# Iterative redesign of a helical minibinder against a bacterial RNA-binding protein

The target was an RNA-binding protein from Candidatus Falkowbacteria, possibly one domain of a longer chain. The binder was a minibinder of 87 residues. Every structure and every binding outcome described here came from a prediction model; none was measured in the laboratory.

Target sequence: MFYDLKSLLHKNIAQAGIKKQVDAVNIVALFNSLAPRVLGERLARETQALFVRDGILTIQCTSSVVMQEVCYRERAVLNALHKAVGGKAVKKMRYTT

Starting binder sequence: SKRKIKRLIKKFKKELKKMGVTKEEEDILTTIATNALTGIAAVSKEELKREIAENALEAIEAVAEDEGLDKKELKKMLREAIKELLS

Co-folded model of the target and the binder:
Amino acid sequence: MFYDLKSLLHKNIAQAGIKKQVDAVNIVALFNSLAPRVLGERLARETQALFVRDGILTIQCTSSVVMQEVCYRERAVLNALHKAVGGKAVKKMRYTT
Amino acid sequence: SKRKIKRLIKKFKKELKKMGVTKEEEDILTTIATNALTGIAAVSKEELKREIAENALEAIEAVAEDEGLDKKELKKMLREAIKELLS
């Protein structure tokens, strides 16, 4: 049994939780900073990223009309987020009022 | 309110310093708490408030487990901040 290899893998896994949470909070902050450019100023002011959970970014919207408008632009938002983060930490978005 | 959230976060950070957390640990834990309080204040649906709280508690627990911190104390601190926000 290779304790050295198992130890190295365990160390990397042990820090994966904090890195995942750092990525999650950075994605929330990134949404707020990029939303004016990707969604325009009005939609940006009418939306707020709440959290990332299980690869899903939850967005609070002021109305169902705003939800529909942001939903139409989901791909653009995800592309901008992935470009800024350098990975695919967010797979899709969920909308709520 | 925004002032209430700032006060709650200042108190939360003070408790973290008493625990002797590192600067990096303080930053991530404070950010998780700030996002949770801000989100809870921004939404009206009680189910969504609970979901935001649950996500933040899970996030704090994950950080505590990775860093060898007292997860029960950290979760208690966040629950108290949320309770005071909603009072």
């Amino acid at each position: 049994m290779f304790y050295d290899l198992k130890s190295l893998l365990h160390k990397n896994i042990a820090q994966a939780g904090i890195k995942k949470q750092v990525d999650a909070v950075n994605i929330v902050a990134l949404f707020n900073s990029l939303a004016p450019r990707v969604l325009g100023e009005r939609l940006a002011r009418e939306t707020q990223a709440l959290f990332v959970r299980d690869g899903i970014l939850t967005i609070q919207c002021t109305s169902s009309v705003v939800m529909q408008e942001v939903c139409y632009r989901e791909r653009a938002v995800l592309n901008a987020l992935h470009k800024a983060v350098g990975g695919k930490a967010v797979k899709k978005m969920r909308y709520t009022t | 309110s925004k002032r209430k959230i700032k006060r709650l976060i200042k108190k939360f950070k003070k408790e973290l310093k008493k625990m002797g957390v590192t600067k990096e640990e303080e930053d991530i834990l404070t950010t998780i708490a700030t996002n949770a309080l801000t989100g809870i204040a921004a939404v009206s649906k009680e189910e969504l408030k609970r979901e935001i709280a649950e996500n933040a508690l899970e996030a704090i627990e994950a950080v505590a487990e990775d860093e060898g911190l007292d997860k029960k104390e950290l979760k208690k601190m966040l629950r108290e901040a949320i309770k005071e926000l909603l009072s």

In its modelled pose, the starting design laid its second and third helices, and the loop between them, across the target. On helix 2, Ile28 and Thr31 packed against a target helix around Val22 and Val25. In the loop, Val43 met the target's Leu50 and Gln60, while Lys45 hydrogen-bonded to Thr97. Helix 3 supplied the rest. Leu48, Ile52 and Asn55 lay along the target strand containing Leu50, Phe51 and Arg53; Glu51 and Glu58 formed salt bridges with Arg94 and Arg53; and Ala59, Val63, Asp66 and Glu67 ran beside the target helix from Ala14 to Gln21.

Each new design altered one or two residues of the working design, meaning the best found so far. Its replacements were carried forward only if it was predicted to bind better.

## 1. G39A

Adding G39A to the binder was predicted to make binding much weaker. Gly39, late in helix 2, only grazed the target's Gln48 and Leu50. With Ala39 the model found no dependable placement for the binder. The old contacts were too slight to explain so large a loss; the added methyl group may simply have lacked room. The starting design remained the working design.

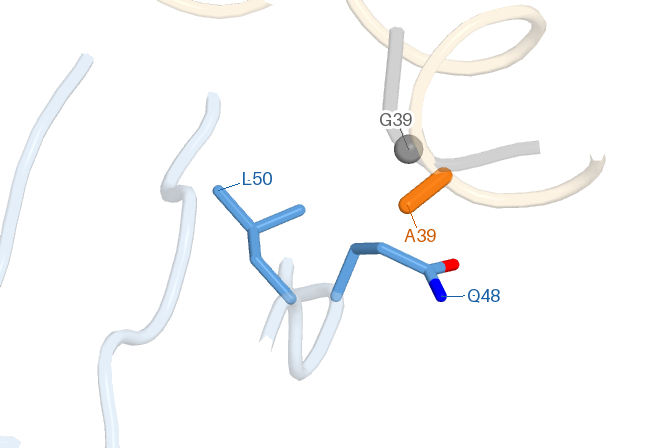
Close-up of G39A, with the old side chain in gray, the new one in orange and the target's Gln48 and Leu50 in blue. In every panel, a dashed line is a polar contact in that particular model; the discussion ignores those that don't recur across predictions.

## 2. A42L + A59E

For A42L + A59E, the predicted direction of binding was steeply downward. Ala42, at the end of helix 2, had touched the target's Gln48 and Gln60 lightly; Leu42 packed on Gln48. On helix 3, Ala59 had packed on Gln21, whereas Glu59 only brushed Gln21, Ala24, Val25 and Val52. Val43, Ile52 and Asp66 also lost contacts. A bulkier, charged side chain may have suited this largely nonpolar pocket poorly, but the two replacements were not tested apart. Neither was kept.

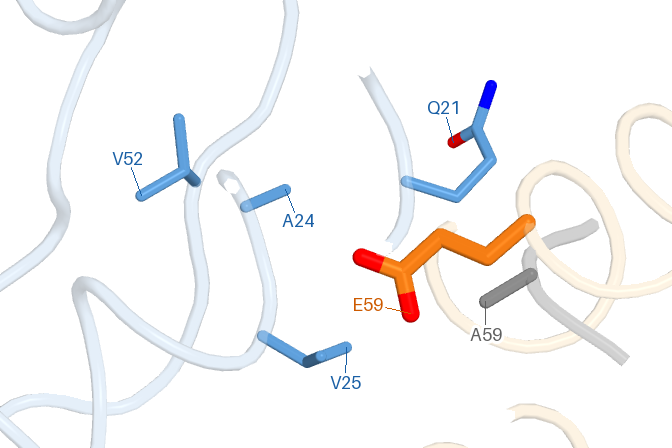
Close-up of A59E beside the target's Gln21, Ala24, Val25 and Val52.

## 3. E51R

Judged against the working design, E51R was predicted to confer severely diminished binding. Glu51, on helix 3, had packed on the target's Phe51 and paired its negative charge with Arg94. Arg51 reversed that charge, and no reliable pose was recovered. Repulsion between like charges is the likely reason, since Arg94 and Arg53 both lie nearby on the target. Glu51 was retained.

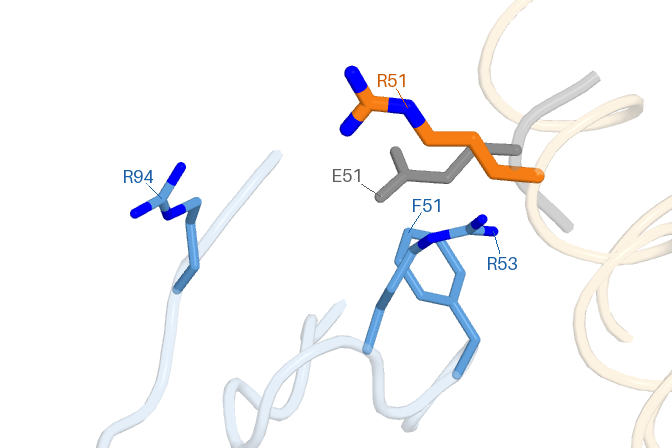
Close-up of E51R beside the target's Phe51, Arg53 and Arg94.

## 4. K45V

Once K45V was adopted, the binder was expected to hold the target far more loosely. Lys45, in the loop before helix 3, had hydrogen-bonded to the target's Thr97. Valine has no side-chain group able to form such a bond, and the model could not place the variant with confidence. Loss of that polar link probably contributed. The lysine stayed.

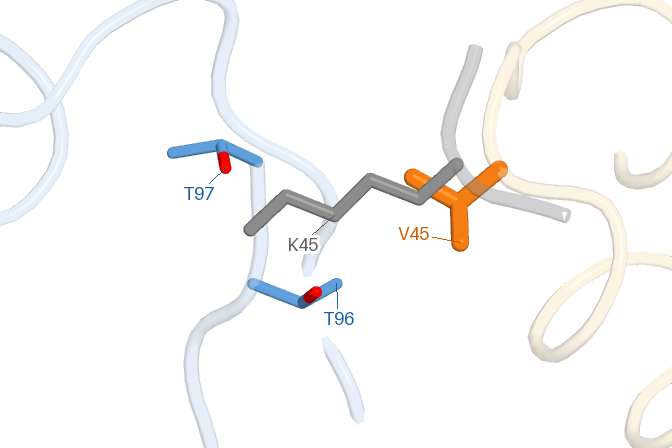
Close-up of K45V beside the target's Thr96 and Thr97.

## 5. K45L + I52M

Adding K45L + I52M to the binder was predicted to make binding much weaker. Leu45, like valine, could not replace the lysine's hydrogen bond to Thr97. On helix 3, Ile52 had packed on the target's Leu50 and Phe51, and methionine offered a longer, more flexible side chain there. No trustworthy pose emerged. The loss at position 45 may have been enough, so the effect of I52M remained unresolved. Both replacements were dropped.

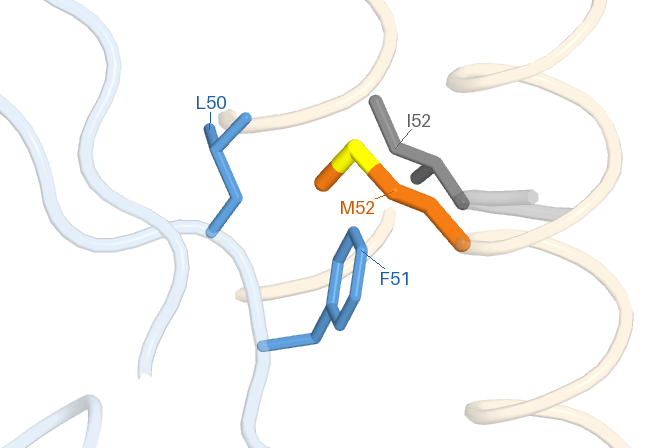
Close-up of I52M beside the target's Leu50 and Phe51.

## 6. E58Q

For E58Q, the predicted direction of binding was again sharply downward. Glu58, midway along helix 3, had formed a salt bridge with the target's Arg53. Glutamine is nearly the same size but carries no charge, and with it the predicted placement became unreliable. Because so little else changed, the missing negative charge is the natural suspect. Glu58 was kept.

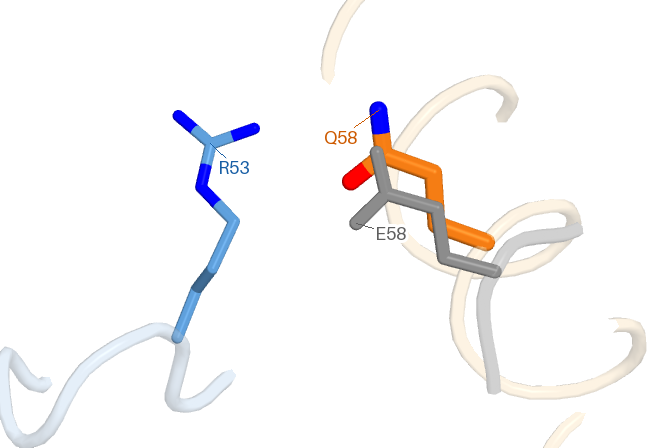
Close-up of E58Q beside the target's Arg53.

## 7. K45R

Judged against the working design, K45R was predicted to confer improved binding. Where Lys45 had hydrogen-bonded to Thr97, the side chain of Arg45 bonded to Thr96 and to the backbone of Thr97. Arginine keeps the positive charge and offers more hydrogen-bonding groups, which plausibly suited this polar edge of the target. K45R was carried forward, and the working design now had Arg45.

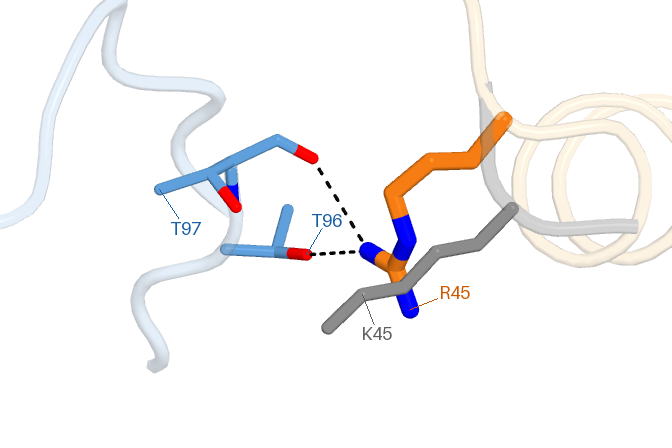
Close-up of K45R beside the target's Thr96 and Thr97.

## 8. I32M + E51Y

Once I32M + E51Y was adopted, the binder was expected to bind the target far more loosely. Ile32, on helix 2, had made only slight contact with the target's Val25. Glu51 had both packed on Phe51 and bridged to Arg94. Tyrosine could offer an aromatic surface to Phe51 but no negative charge to Arg94, a probable weakness. The model gave no firm pose, and the pair was not separated. Both original residues stayed.

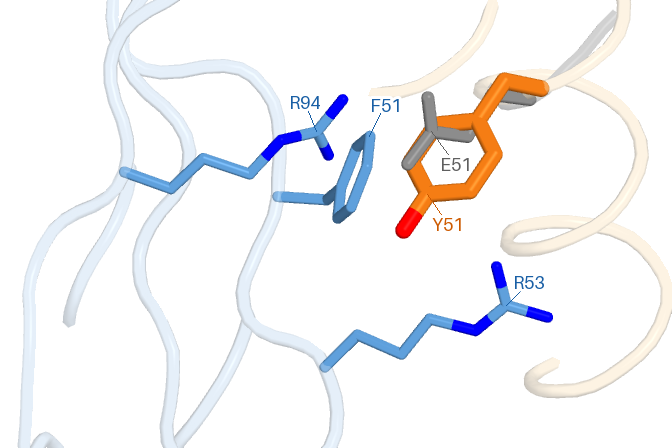
Close-up of E51Y, with the variant laid onto the earlier design's pose, beside the target's Phe51, Arg53 and Arg94.

## 9. R45M

Adding R45M to the binder was predicted to make binding much weaker. The replacement removed the loop arginine that had just been adopted, along with its hydrogen bonds to Thr96 and the backbone of Thr97. Methionine is long but uncharged and cannot donate a hydrogen bond from its side chain. The pose could no longer be predicted with confidence, which suggests that length alone was insufficient here. Arg45 stayed.

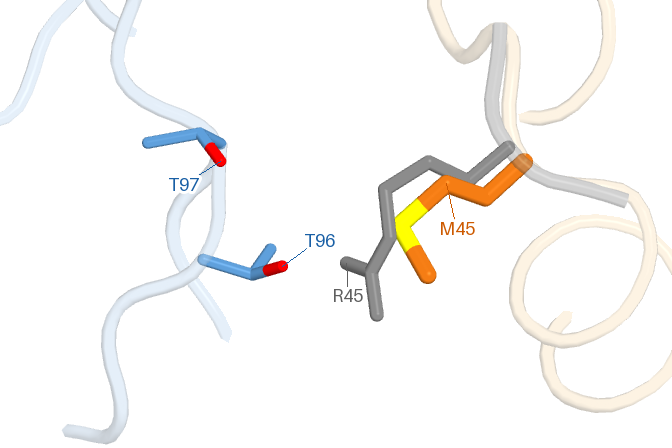
Close-up of R45M beside the target's Thr96 and Thr97.

## 10. E67R

For E67R, the predicted direction of binding was upward. Glu67, towards the end of helix 3, had packed on the target's Ile18; Arg67 made no lasting contact of its own. Elsewhere, Ile32 now packed on Val25, and Asn35 packed on Val28 and hydrogen-bonded to the backbone of Val25. In exchange, Ile28 lost Ile18 and Gln21, and Leu48 lost Thr96. These mixed changes do not clearly explain the gain. E67R was carried forward alongside Arg45.

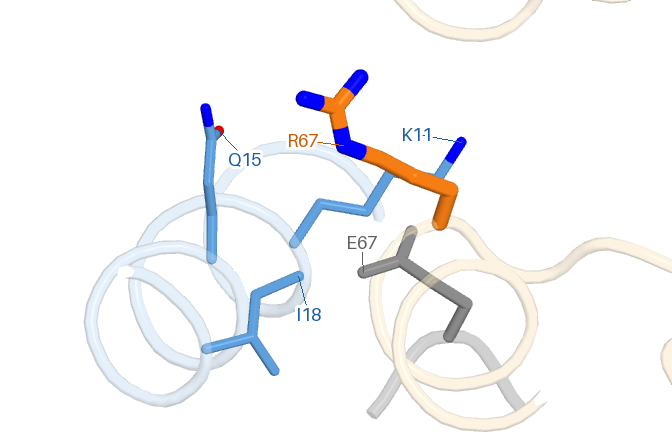
Close-up of E67R beside the target's Lys11, Gln15 and Ile18.

## 11. L48Q

Judged against the working design, L48Q was predicted to confer severely diminished binding. Leu48, at the start of helix 3, packed on the target's Leu50. Glutamine is of similar size but polar, and the variant had no dependable pose. A polar group was probably a poor partner for the leucine surface. Leu48 was retained.

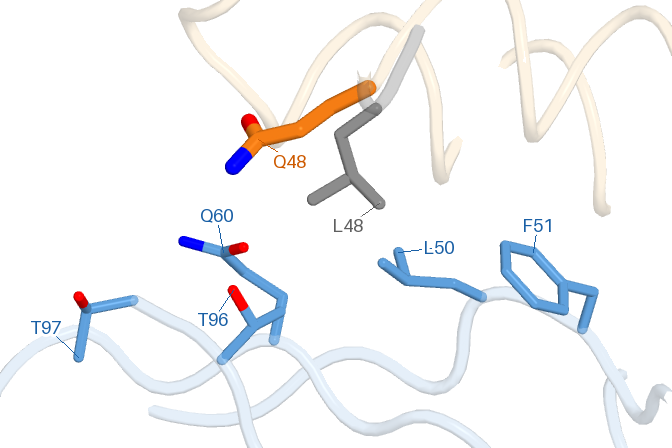
Close-up of L48Q, with the variant laid onto the earlier design's pose, beside the target's Leu50, Phe51, Gln60, Thr96 and Thr97.

## 12. D66A

Once D66A was adopted, the binder was expected to bind the target about as before. Asp66, near the end of helix 3, had packed on Ile18; Ala66 packed on Gly17 instead. Leu48 regained Thr96, Val63 regained Gln21 and Arg67 reached Ile18, but the helix 2 contacts of Ile32 and Asn35 disappeared. Gains and losses may have offset one another. With no predicted advantage, D66A was not carried forward.

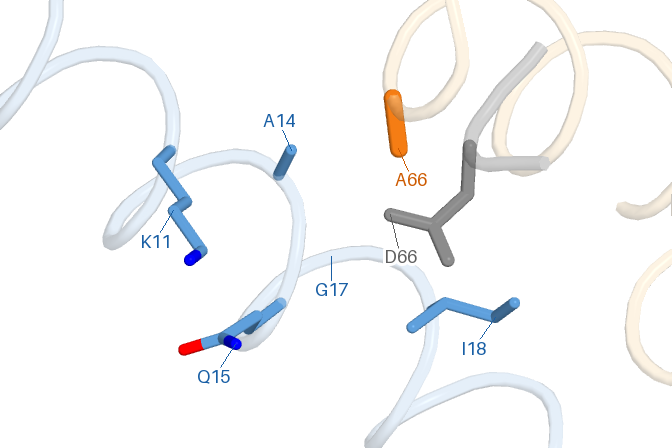
Close-up of D66A beside the target's Lys11, Ala14, Gln15, Gly17 and Ile18.

## 13. R45F

Adding R45F to the binder was predicted to make binding much weaker. In the working design, Arg45 hydrogen-bonded to the target's Thr96. Phe45 formed no such bond and merely skimmed Thr97. An aromatic ring brings bulk but neither charge nor hydrogen-bonding groups, which is the likely shortcoming beside two threonines. The arginine remained.

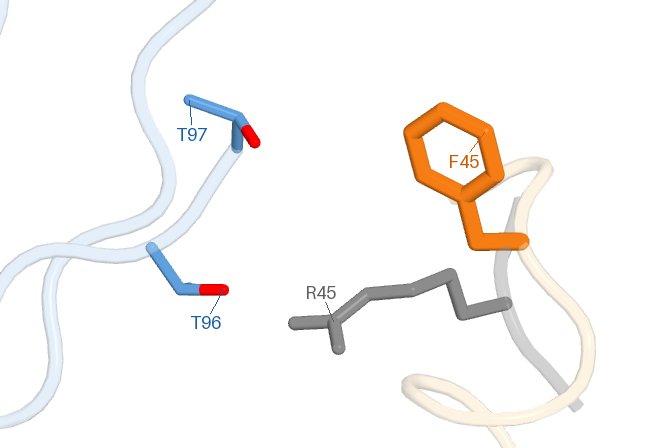
Close-up of R45F beside the target's Thr96 and Thr97.

## 14. R45W

For R45W, the predicted direction of binding was steeply downward. Tryptophan replaced the same loop arginine, and its hydrogen bond to Thr96 was lost with the confident pose. Unlike phenylalanine, tryptophan can donate one hydrogen bond, but it has no positive charge and is bulky. That combination appears not to have substituted for arginine. Arg45 stayed.

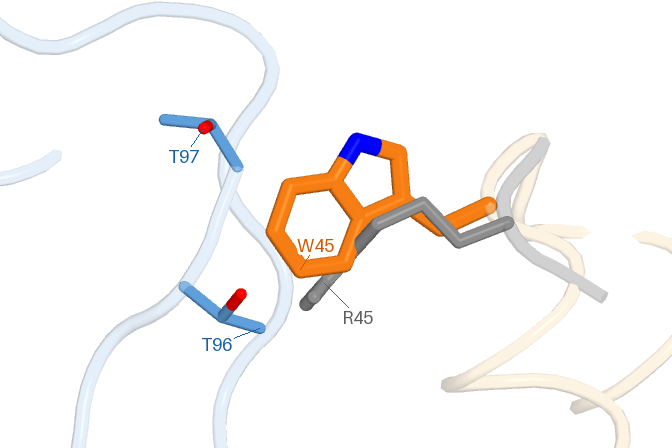
Close-up of R45W beside the target's Thr96 and Thr97.

## 15. I28V + E54M

Judged against the working design, I28V + E54M was predicted to confer severely diminished binding. Ile28, on helix 2, packed on the target's Val22 and Val25, and valine is shorter by one carbon. Glu54, on helix 3, only skirted Arg53, and methionine removed its negative charge. No convincing pose was found. Either change could have contributed, and the design does not tell them apart. Neither was adopted.

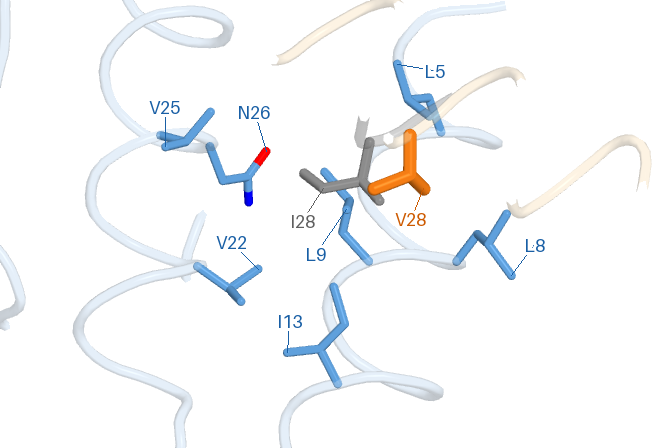
Close-up of I28V beside the target's Leu5, Leu8, Leu9, Ile13, Val22, Val25 and Asn26.

## 16. L48F + E58R

Once L48F + E58R was adopted, the binder was expected to bind the target far more loosely. Phe48 exchanged Leu50 for Phe51 and Thr96. Arg58 gave up the salt bridge with Arg53, packing on Gln21 with its own positive charge close to that arginine. The pose shifted: Glu54 now bridged to Arg53 and Thr38 bonded to Gln48, but Ile28 and Thr31 lost Val25. Like-charge repulsion at Arg53 probably hurt, although the part played by L48F is unknown. Both replacements were rejected.

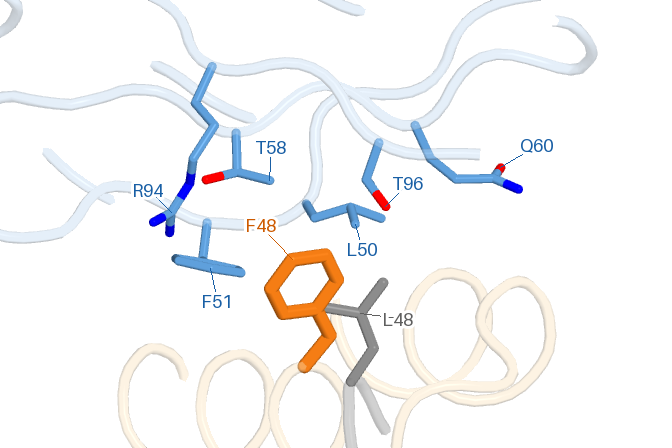
Close-up of L48F beside the target's Leu50, Phe51, Thr58, Gln60, Arg94 and Thr96.

## 17. I28L + L48I

Adding I28L + L48I to the binder was predicted to make binding tighter. Leu28 kept the packing on Val22 and Val25, while Ile48 moved from Leu50 to Thr96. Thr38 gained a hydrogen bond to Gln48, Ala42 packed on Gln60, and the backbone of Ser44 bonded to that of Thr97. The contacts of Ile32 and Asn35 were lost. Both replacements preserved nonpolar character and size, which may be why they were tolerated; their separate shares are unknown. Both were carried forward.

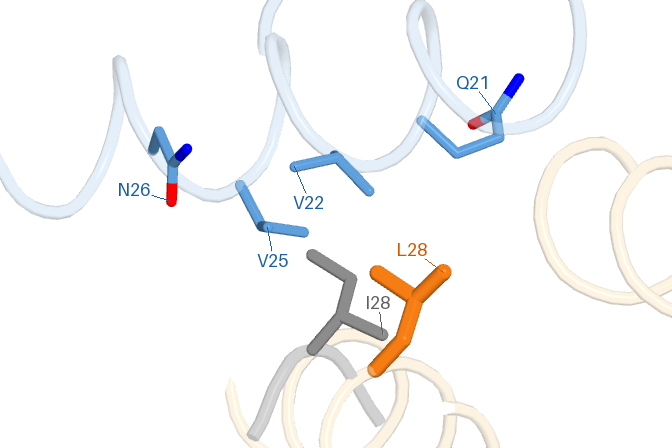
Close-up of I28L beside the target's Gln21, Val22, Val25 and Asn26.

## The best design

The best design overall carried I28L, K45R, L48I and E67R. It was predicted to bind far better than the starting design, with a confident interface.

Final binder sequence: SKRKIKRLIKKFKKELKKMGVTKEEEDLLTTIATNALTGIAAVSREEIKREIAENALEAIEAVAEDRGLDKKELKKMLREAIKELLS

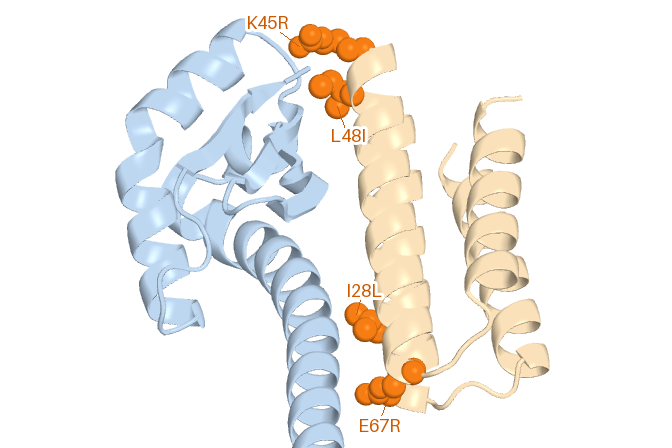
The whole final complex, with the target in pale blue, the binder in pale orange and the side chains that differ from the start as orange spheres.

## What this target wants from a binder

The predictions favored a nonpolar core flanked by well-placed charges. At position 28, leucine or isoleucine served against the target's Val22 and Val25; valine appeared only in a failed pair. Position 48 favored a branched nonpolar side chain near Leu50 and Thr96. Glutamine failed there alone, while phenylalanine failed only alongside E58R. Val43 and Ile52 completed this core, though methionine at 52 was never tested alone.

The target's arginines called for acids: Glu51 for Arg94 and Glu58 for Arg53. Arginine at 51 and glutamine at 58 each failed alone, so reversing or removing these charges is best avoided.

Position 45 favored a positively charged side chain that could hydrogen-bond near Thr96 and Thr97, with arginine preferred to lysine. Valine, methionine, phenylalanine and tryptophan all failed there singly.

Gly39 was best left alone, and the small alanines at 42 and 59 were safer kept, although those two were only changed together. Towards the end of helix 3, the predictions were more permissive: position 66 accepted aspartate or alanine about equally, and position 67 favored arginine over glutamate for reasons the contacts leave open.